Reshaping a nanobody against an archaeal ribonuclease P protein

Our target is ribonuclease P protein component 4, from Archaea.

Target sequence: MNQRKKYAQRIARERIKILFSLAQERALEGDEELARRYVEHMVNLSKKYNVRIPRDMKRMYCKKCHTFLLPGKTAQVRLKKGKVVIKCLRCGAYKRYVYRK

Starting nanobody, numbered sequentially along the chain: QVQLQESGGGLVQAGGSLRLSCAASGRDGDVYSMGWFRQAPGKEREFVAAILLLFNLTKYVDSVKGRFTISRDNSKNTVYLEMNSLKPEDTAVYYCGAPDKNTYRFYRESAYAYWGQGTQVTVSS

Folding the sequences together gives this model.
């Protein structure tokens, strides 16, 4: 029944929003490991229920090690030729996206 | 360097609303975050709200959560502070600030290098 699956996906999307907010709060308070665990939980929910994490949230964590990315602490952020280049300072992974003013 | 211009202050009755604006100009590269601070008479300037512009990451002081909303307009390089359910204790000069480098400490006054001149918000009881 697609109705039960759609309901579970709606719940999963709401939980992802909550976990992202918790990860952000913990990271800003200096608890990097707990923030990373919240990111892992939201990624696992995304996989389990086949729901997409919003792009704005995806930019804020490392895809490889799940570190919550804070400029100047856990991430180096630079603007090069109209692109935002983010380096995770915990595992060295890079991500890039086009920045429009 | 960065120049900041605040607007939107004024006199309002308790329970009312105001919207403050902070326009950034004269940039020499990247404005990564902007923040609002306030200073009541005889008090130190305190953090109110900030936004990390490249990520839309927001932070608020507890006393304004649920009442104030910080947002941005990318097309105008402008940050807004929507202030609802205003109380007399919100009376202060509100300052807009920007750091000179990208930092996660955007809720701390010491992270900010550029400041506007301030706009007075007065909430009458």
């Amino acid at each position: 029944m697609n109705q039960r699956k759609k309901y579970a996906q709606r719940i999963a999307r709401e939980r992802i929003k909550i976990l992202f907010s918790l990860a952000q709060e913990r990271a800003l308070e200096g608890d990097e490991e707990l923030a990373r665990r919240y990111v892992e939980h939201m990624v696992n929910l995304s996989k389990k229920y086949n729901v997409r994490i919003p792009r704005d949230m995806k930019r804020m964590y490392c895809k490889k090690c799940h570190t919550f990315l804070l400029p100047g602490k856990t991430a180096q952020v630079r603007l090069k030729k109209g692109k935002v280049v983010i380096k995770c300072l915990r595992c060295g992974a890079y991500k890039r996206y086009v920045y429009r003013k | 360097q960065v120049q900041l211009q605040e607007s939107g202050g004024g006199l309002v009755q308790a329970g009312g609303s105001l919207r403050l604006s902070c326009a950034a100009s004269g940039r020499d590269g990247d404005v990564y975050s902007m923040g609002w601070f306030r200073q009541a008479p005889g008090k130190e300037r305190e953090f109110v709200a900030a936004i990390l512009l490249l990520f839309n990451l927001t932070k608020y002081v507890d006393s304004v959560k649920g009442r104030f909303t910080i947002s941005r307009d990318n097309s105008k390089n402008t940050v807004y502070l929507e202030m609802n359910s205003l109380k007399p204790e919100d009376t202060a000069v509100y300052y807009c600030g920007a750091p000179d480098k990208n930092t996660y400490r955007f809720y701390r006054e010491s992270a900010y290098a550029y400041w506007g001149q301030g706009t007075q918000v007065t909430v009458s009881s």

Every structure and binding effect we discuss is a computed prediction, and none should be taken as an experimental finding.

We begin with the binder carrying F55L+A111L, which is predicted to far outperform the starting design. In CDR2, leucine 55 keeps the phenylalanine's contacts with the target's M60, P71, V77 and I86, while the binder's L54 newly reaches target V77 and its L57 reaches F20 and F68. Perhaps the smaller side chain lets the loop settle into this hydrophobic surface. Position 111 makes no steady contact either way, but the pair is tested together, and we keep both.

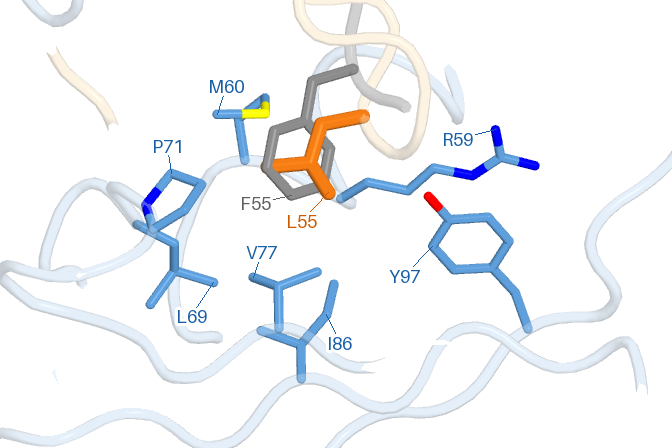
F55L beside target M60, P71, V77 and I86, with the old side chain gray, the new one orange and target residues blue. Dashes in these pictures mark polar contacts in a single prediction; the text goes by what most predictions agree on, which may be fewer bonds.

When we evaluate D30S+V31I+L57I, the predicted effect is strongly unfavorable. The two CDR1 positions have no lasting hold on the target before or after. Isoleucine 57 keeps target Q24 and M60 but loses F20 and F68, and the binder's L54, L55 and Y104 each give up a contact. Its shape may fit poorly, though the blame could be shared.

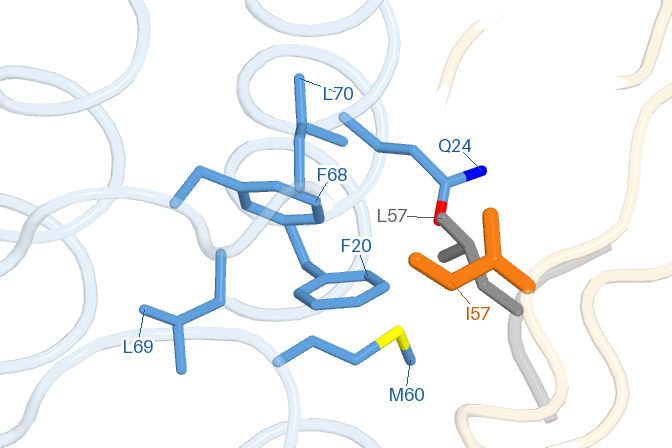
L57I with target F20, Q24, M60 and F68.

Carrying T103R+Y104P, the binder is expected to be much weaker than the best design so far. In CDR3, T103 only grazes target P71, but Y104 lies against L70, P71 and K73 and forms a backbone-to-backbone hydrogen bond with P71. The mutant cannot be placed reliably on the target, and losing that broad aromatic ring is a plausible reason.

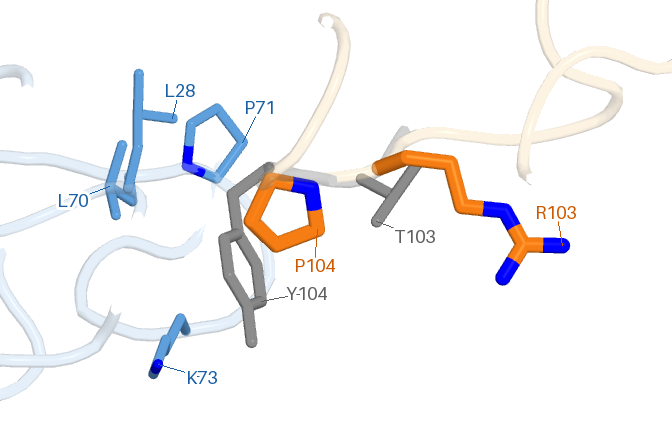
T103R+Y104P near target L70, P71 and K73.

Here is N102S+Y107F, predicted to underperform the best design so far. The binder's N102 hydrogen-bonds to the backbone of target V77, and its Y107 to the backbone of L28. The shorter serine merely brushes P71, and phenylalanine, lacking the hydroxyl, simply rests against L28. Either lost bond could explain the decline.

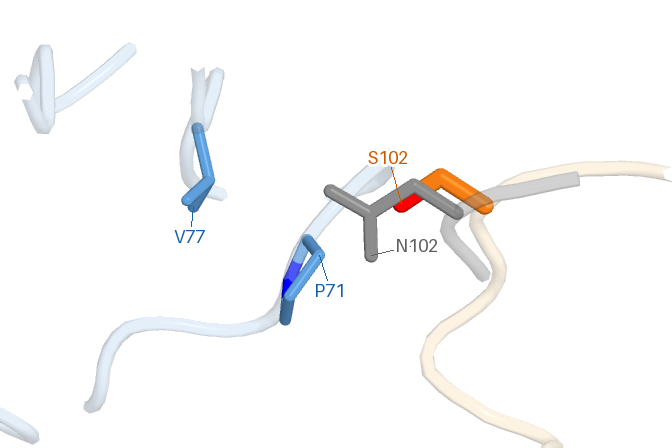
N102S with target P71 and V77.

For L57R+Y104I, the computed verdict is strongly unfavorable, and no dependable pose emerges. One replacement puts a charge where leucine met the target's F20, Q24, M60 and F68, a largely nonpolar patch. The other removes the ring lying along target L70, P71 and K73. We cannot say which matters more.

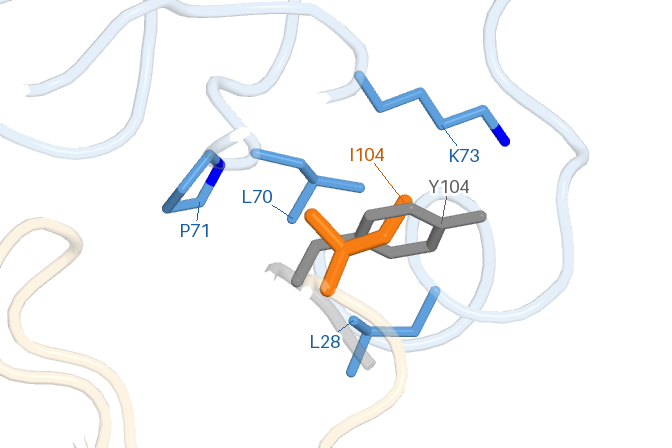
Y104I, laid onto the earlier design's pose, near target L70, P71 and K73.

With L53G+L54I, the binder is predicted to be far weaker, again without a trustworthy pose. Its L53 hardly reaches target Y99, but L54 sits against V77, V84 and Y99 and makes a backbone hydrogen bond to Y97. Isoleucine branches closer to the backbone and glycine adds flexibility, so either might disturb this grip on the target's strands.

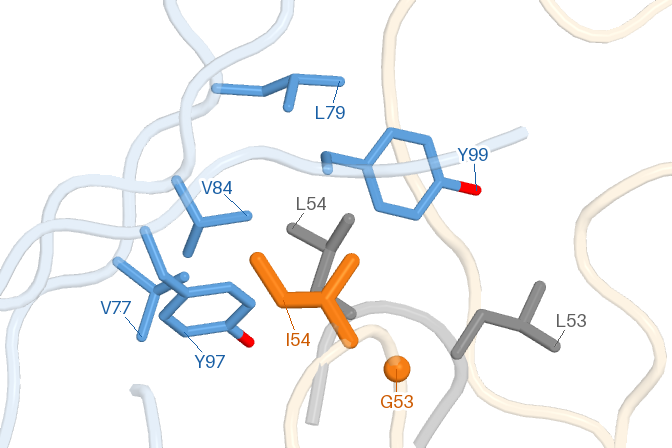
L53G+L54I near target V77, V84, Y97 and Y99.

Now take N56G, which is predicted to outperform the best design so far. The CDR2 asparagine only skims target R59, glycine makes no steady contact, and the binder's R72 loses its contact with target Y99. The contacts do not explain the gain, though glycine may ease a turn in the loop. We carry it forward.

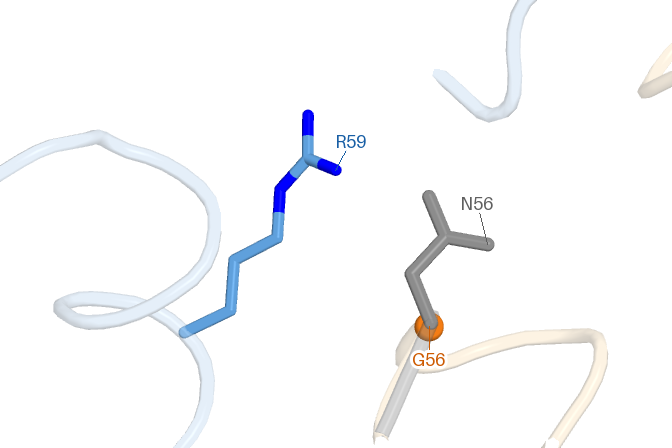
N56G beside target R59.

Evaluating G29D+L57V gives a favorable prediction. Position 29 in CDR1 stays off the target. Valine 57 trades target F20 for L28 while keeping Q24, M60 and F68. Around it, the binder's K59 gains target L28, its K65 forms a salt bridge with E25, and its L55 exchanges M60 and P71 for L69. A compact residue may let CDR2 sit better against the target's helix, although valine's share is not isolated. Both replacements stay.

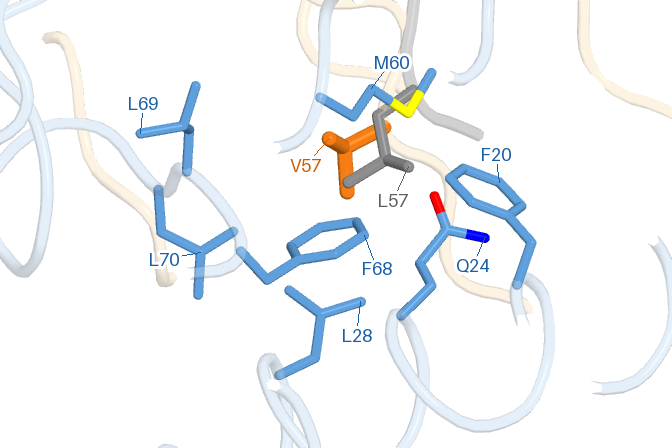
L57V with target F20, Q24, L28, M60 and F68.

Carrying L55F, the binder is expected to be much weaker than the best design so far. Leucine fits against target L69, V77 and I86, while restoring phenylalanine leaves no reliable pose. Because this replacement stands alone, we can attribute the loss to position 55, where the ring is probably too bulky or rigid for a good fit.

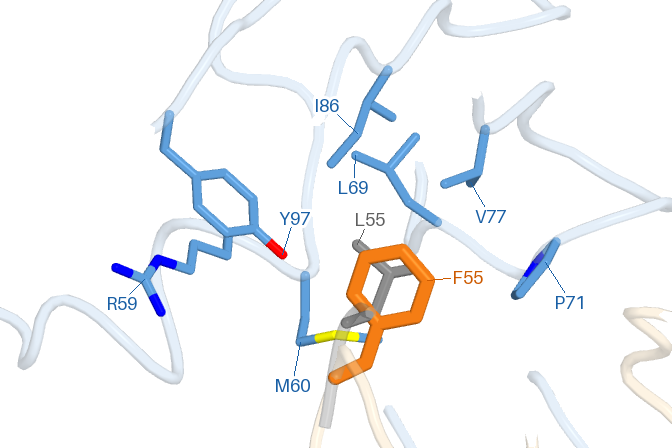
L55F among target L69, V77 and I86.

Here is V57I+T58S+T103W, predicted to fall far short of the best design so far, with its position on the target uncertain. The binder's V57 was nestled among target Q24, L28, M60 and F68, its T58 made a backbone hydrogen bond to Q24, and its T103 lightly touched P71. Extra bulk at 57 or 103 may be responsible, but the three replacements cannot be separated.

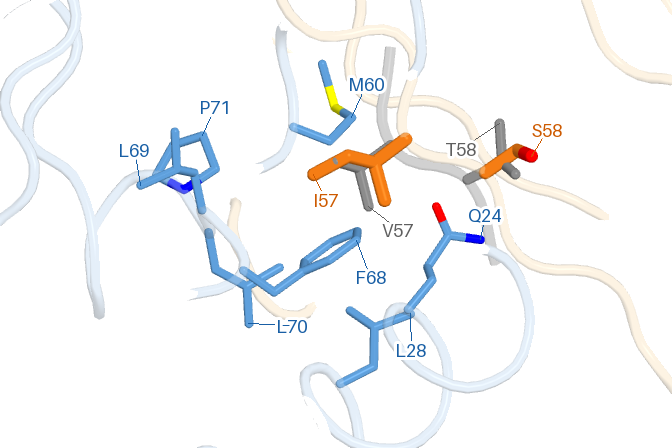
V57I+T58S near target Q24, L28, M60 and F68.

For T58I, the predicted effect is about neutral. The backbone hydrogen bond to target Q24 survives, suggesting that this CDR2 position contributes through its main chain and can spare the hydroxyl. We keep threonine for now.

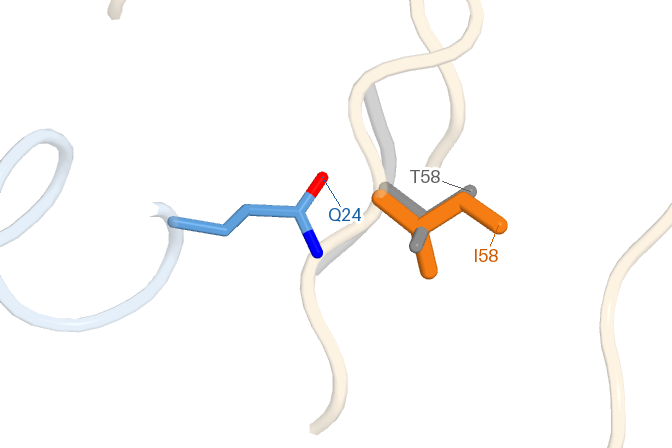
T58I beside target Q24.

With D28T, the binder is predicted to be about as strong as the best design so far. Neither residue engages the target steadily from this CDR1 position, so removing the charge seems to matter little. We leave the aspartate in place.

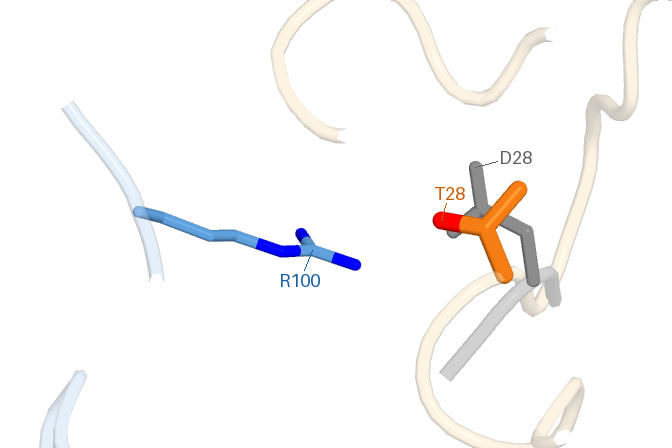
D28T with target R100.

Now consider S33G+T58I+P99T, predicted to outperform the best design so far. Position 33 in CDR1 and position 99 in CDR3 make no steady target contact, and 58 keeps its bond to Q24. Elsewhere, the binder's L55 regains target P71, V57 trades F68 for L70, and Y104 adds G72, while N74 leaves Y99 and N102 loses its bond to V77. Since T58I alone was neutral, the gain probably involves one or both of the other replacements, perhaps through loop shape. All three go forward.

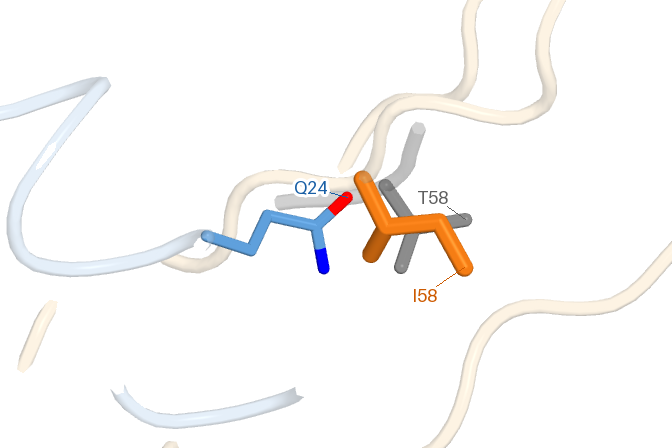
T58I next to target Q24.

The computed verdict on L55F+V57M+I58T is strongly unfavorable. Phenylalanine 55 adds target R59, M60 and L69, and the binder's Y104 gains L28 and P71. But methionine 57 loses Q24 and L28 as it picks up P71, the binder's K59 loses L28 and a salt bridge with E29, and its N102 leaves P71. Position 58 keeps its bond. The larger residues may displace CDR2 from the target's helix.

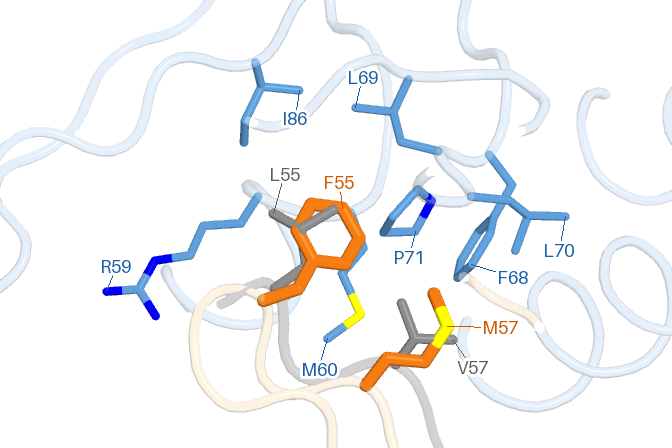
L55F+V57M among target R59, M60, L69, L70, P71 and I86.

Carrying L53W+L55G, the binder is expected to be far weaker. Tryptophan 53 still only grazes target Y99. Glycine 55 gives up leucine's packing on P71, V77 and I86, just brushing M60 and Y97. The binder also loses L52's contact with P71, L54's bond to Y97 and K59's salt bridge. An unfilled hydrophobic site is a likely cause, though the tryptophan may contribute.

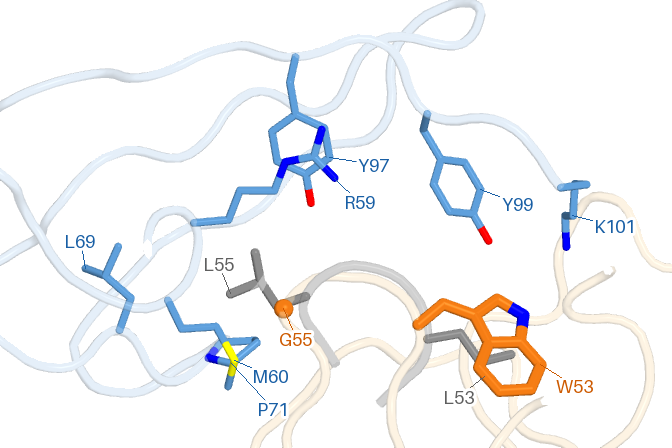
L53W+L55G near target M60, P71, Y97 and Y99.

Here is N102L+Y104L+F106M, predicted to greatly underperform the best design so far, with no convincing pose. The binder's N102 had rested on target P71, its Y104 on L70, G72 and K73, and its F106 faintly on L28. Leucine joins proline and isoleucine as a replacement for Y104 seen only in unplaceable mutants. That points to the tyrosine, although none of them changes it alone.

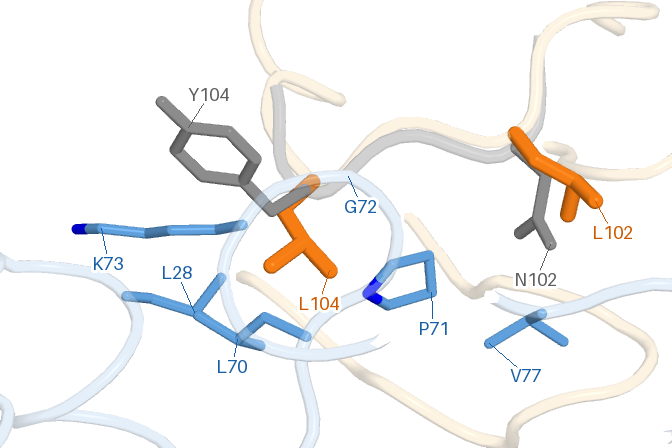
N102L+Y104L, laid onto the earlier design's pose, near target L70, P71, G72 and K73.

When we evaluate D28L+V57P, the prediction is unfavorable. The binder's position 28 loses only a passing touch with target K101. Proline 57 keeps M60 but abandons the target's Q24, L28 and L70, and although the binder's L55 gains M60, its K59 loses the salt bridge to E29. Proline's constrained backbone may prevent the fit that valine achieves.

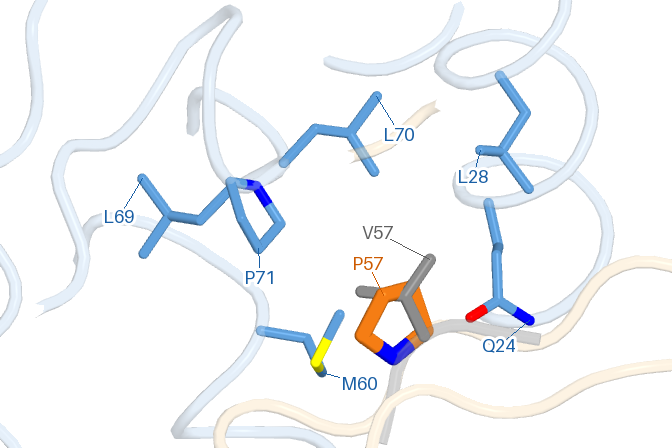
V57P with target Q24, L28, M60 and L70.

With L55F+T103Y, the binder is predicted to be much weaker than the best design so far. Tyrosine 103 only skims target P71 and G72, while phenylalanine 55 adds M60 and L69 to leucine's contacts. Contacts alone do not explain the loss, but it agrees with L55F on its own: touching more of the target need not mean fitting it better.

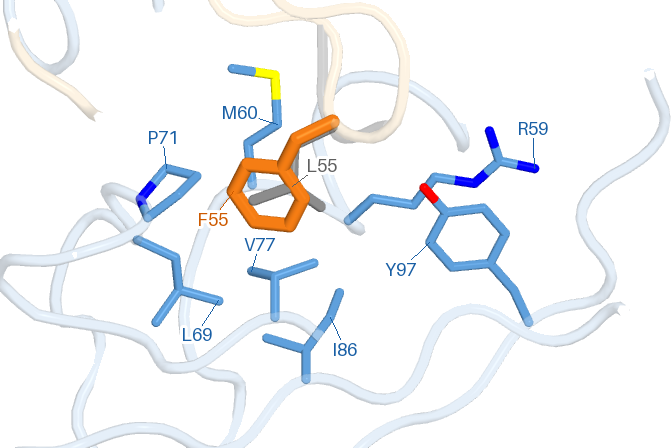
L55F among target M60, L69, P71, V77 and I86.

The best design overall carries G29D+S33G+F55L+N56G+L57V+T58I+P99T+A111L. It has a confidently modelled interface and is predicted to bind far better than the start.

Final sequence: QVQLQESGGGLVQAGGSLRLSCAASGRDDDVYGMGWFRQAPGKEREFVAAILLLLGVIKYVDSVKGRFTISRDNSKNTVYLEMNSLKPEDTAVYYCGATDKNTYRFYRESLYAYWGQGTQVTVSS

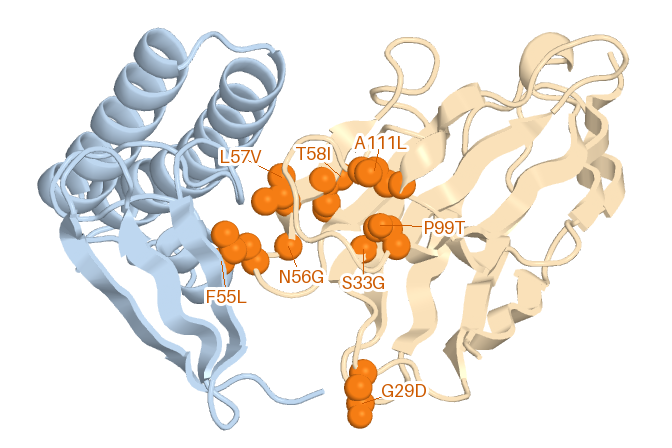
The final complex, with the target pale blue, the binder pale orange and side chains that differ from the start as orange spheres.

So what does this target want? The predictions favor a CDR2 with modestly sized hydrophobic side chains: L54 against target V77, V84 and Y99, L55 against P71, V77 and I86, and V57 against Q24, L28, M60 and L70. Backbone hydrogen bonds from binder positions 54 and 58 hold target Y97 and Q24, with either threonine or isoleucine acceptable at 58. Glycine is favored at 56, and the binder's K59 supplies a positive charge for target E29. The binder's D62 lies near that same negative residue, a possible repulsion that remains untested.

The predictions also favor keeping the aromatic Y104 along target L70, G72 and K73, with its backbone bond to P71 and with the binder's L52 and N102 resting on that proline. They argue most directly against phenylalanine at 55. Less certainly, because other replacements came along, they discourage glycine at 55, the loss of tyrosine at 104, and isoleucine, methionine, arginine or proline at 57.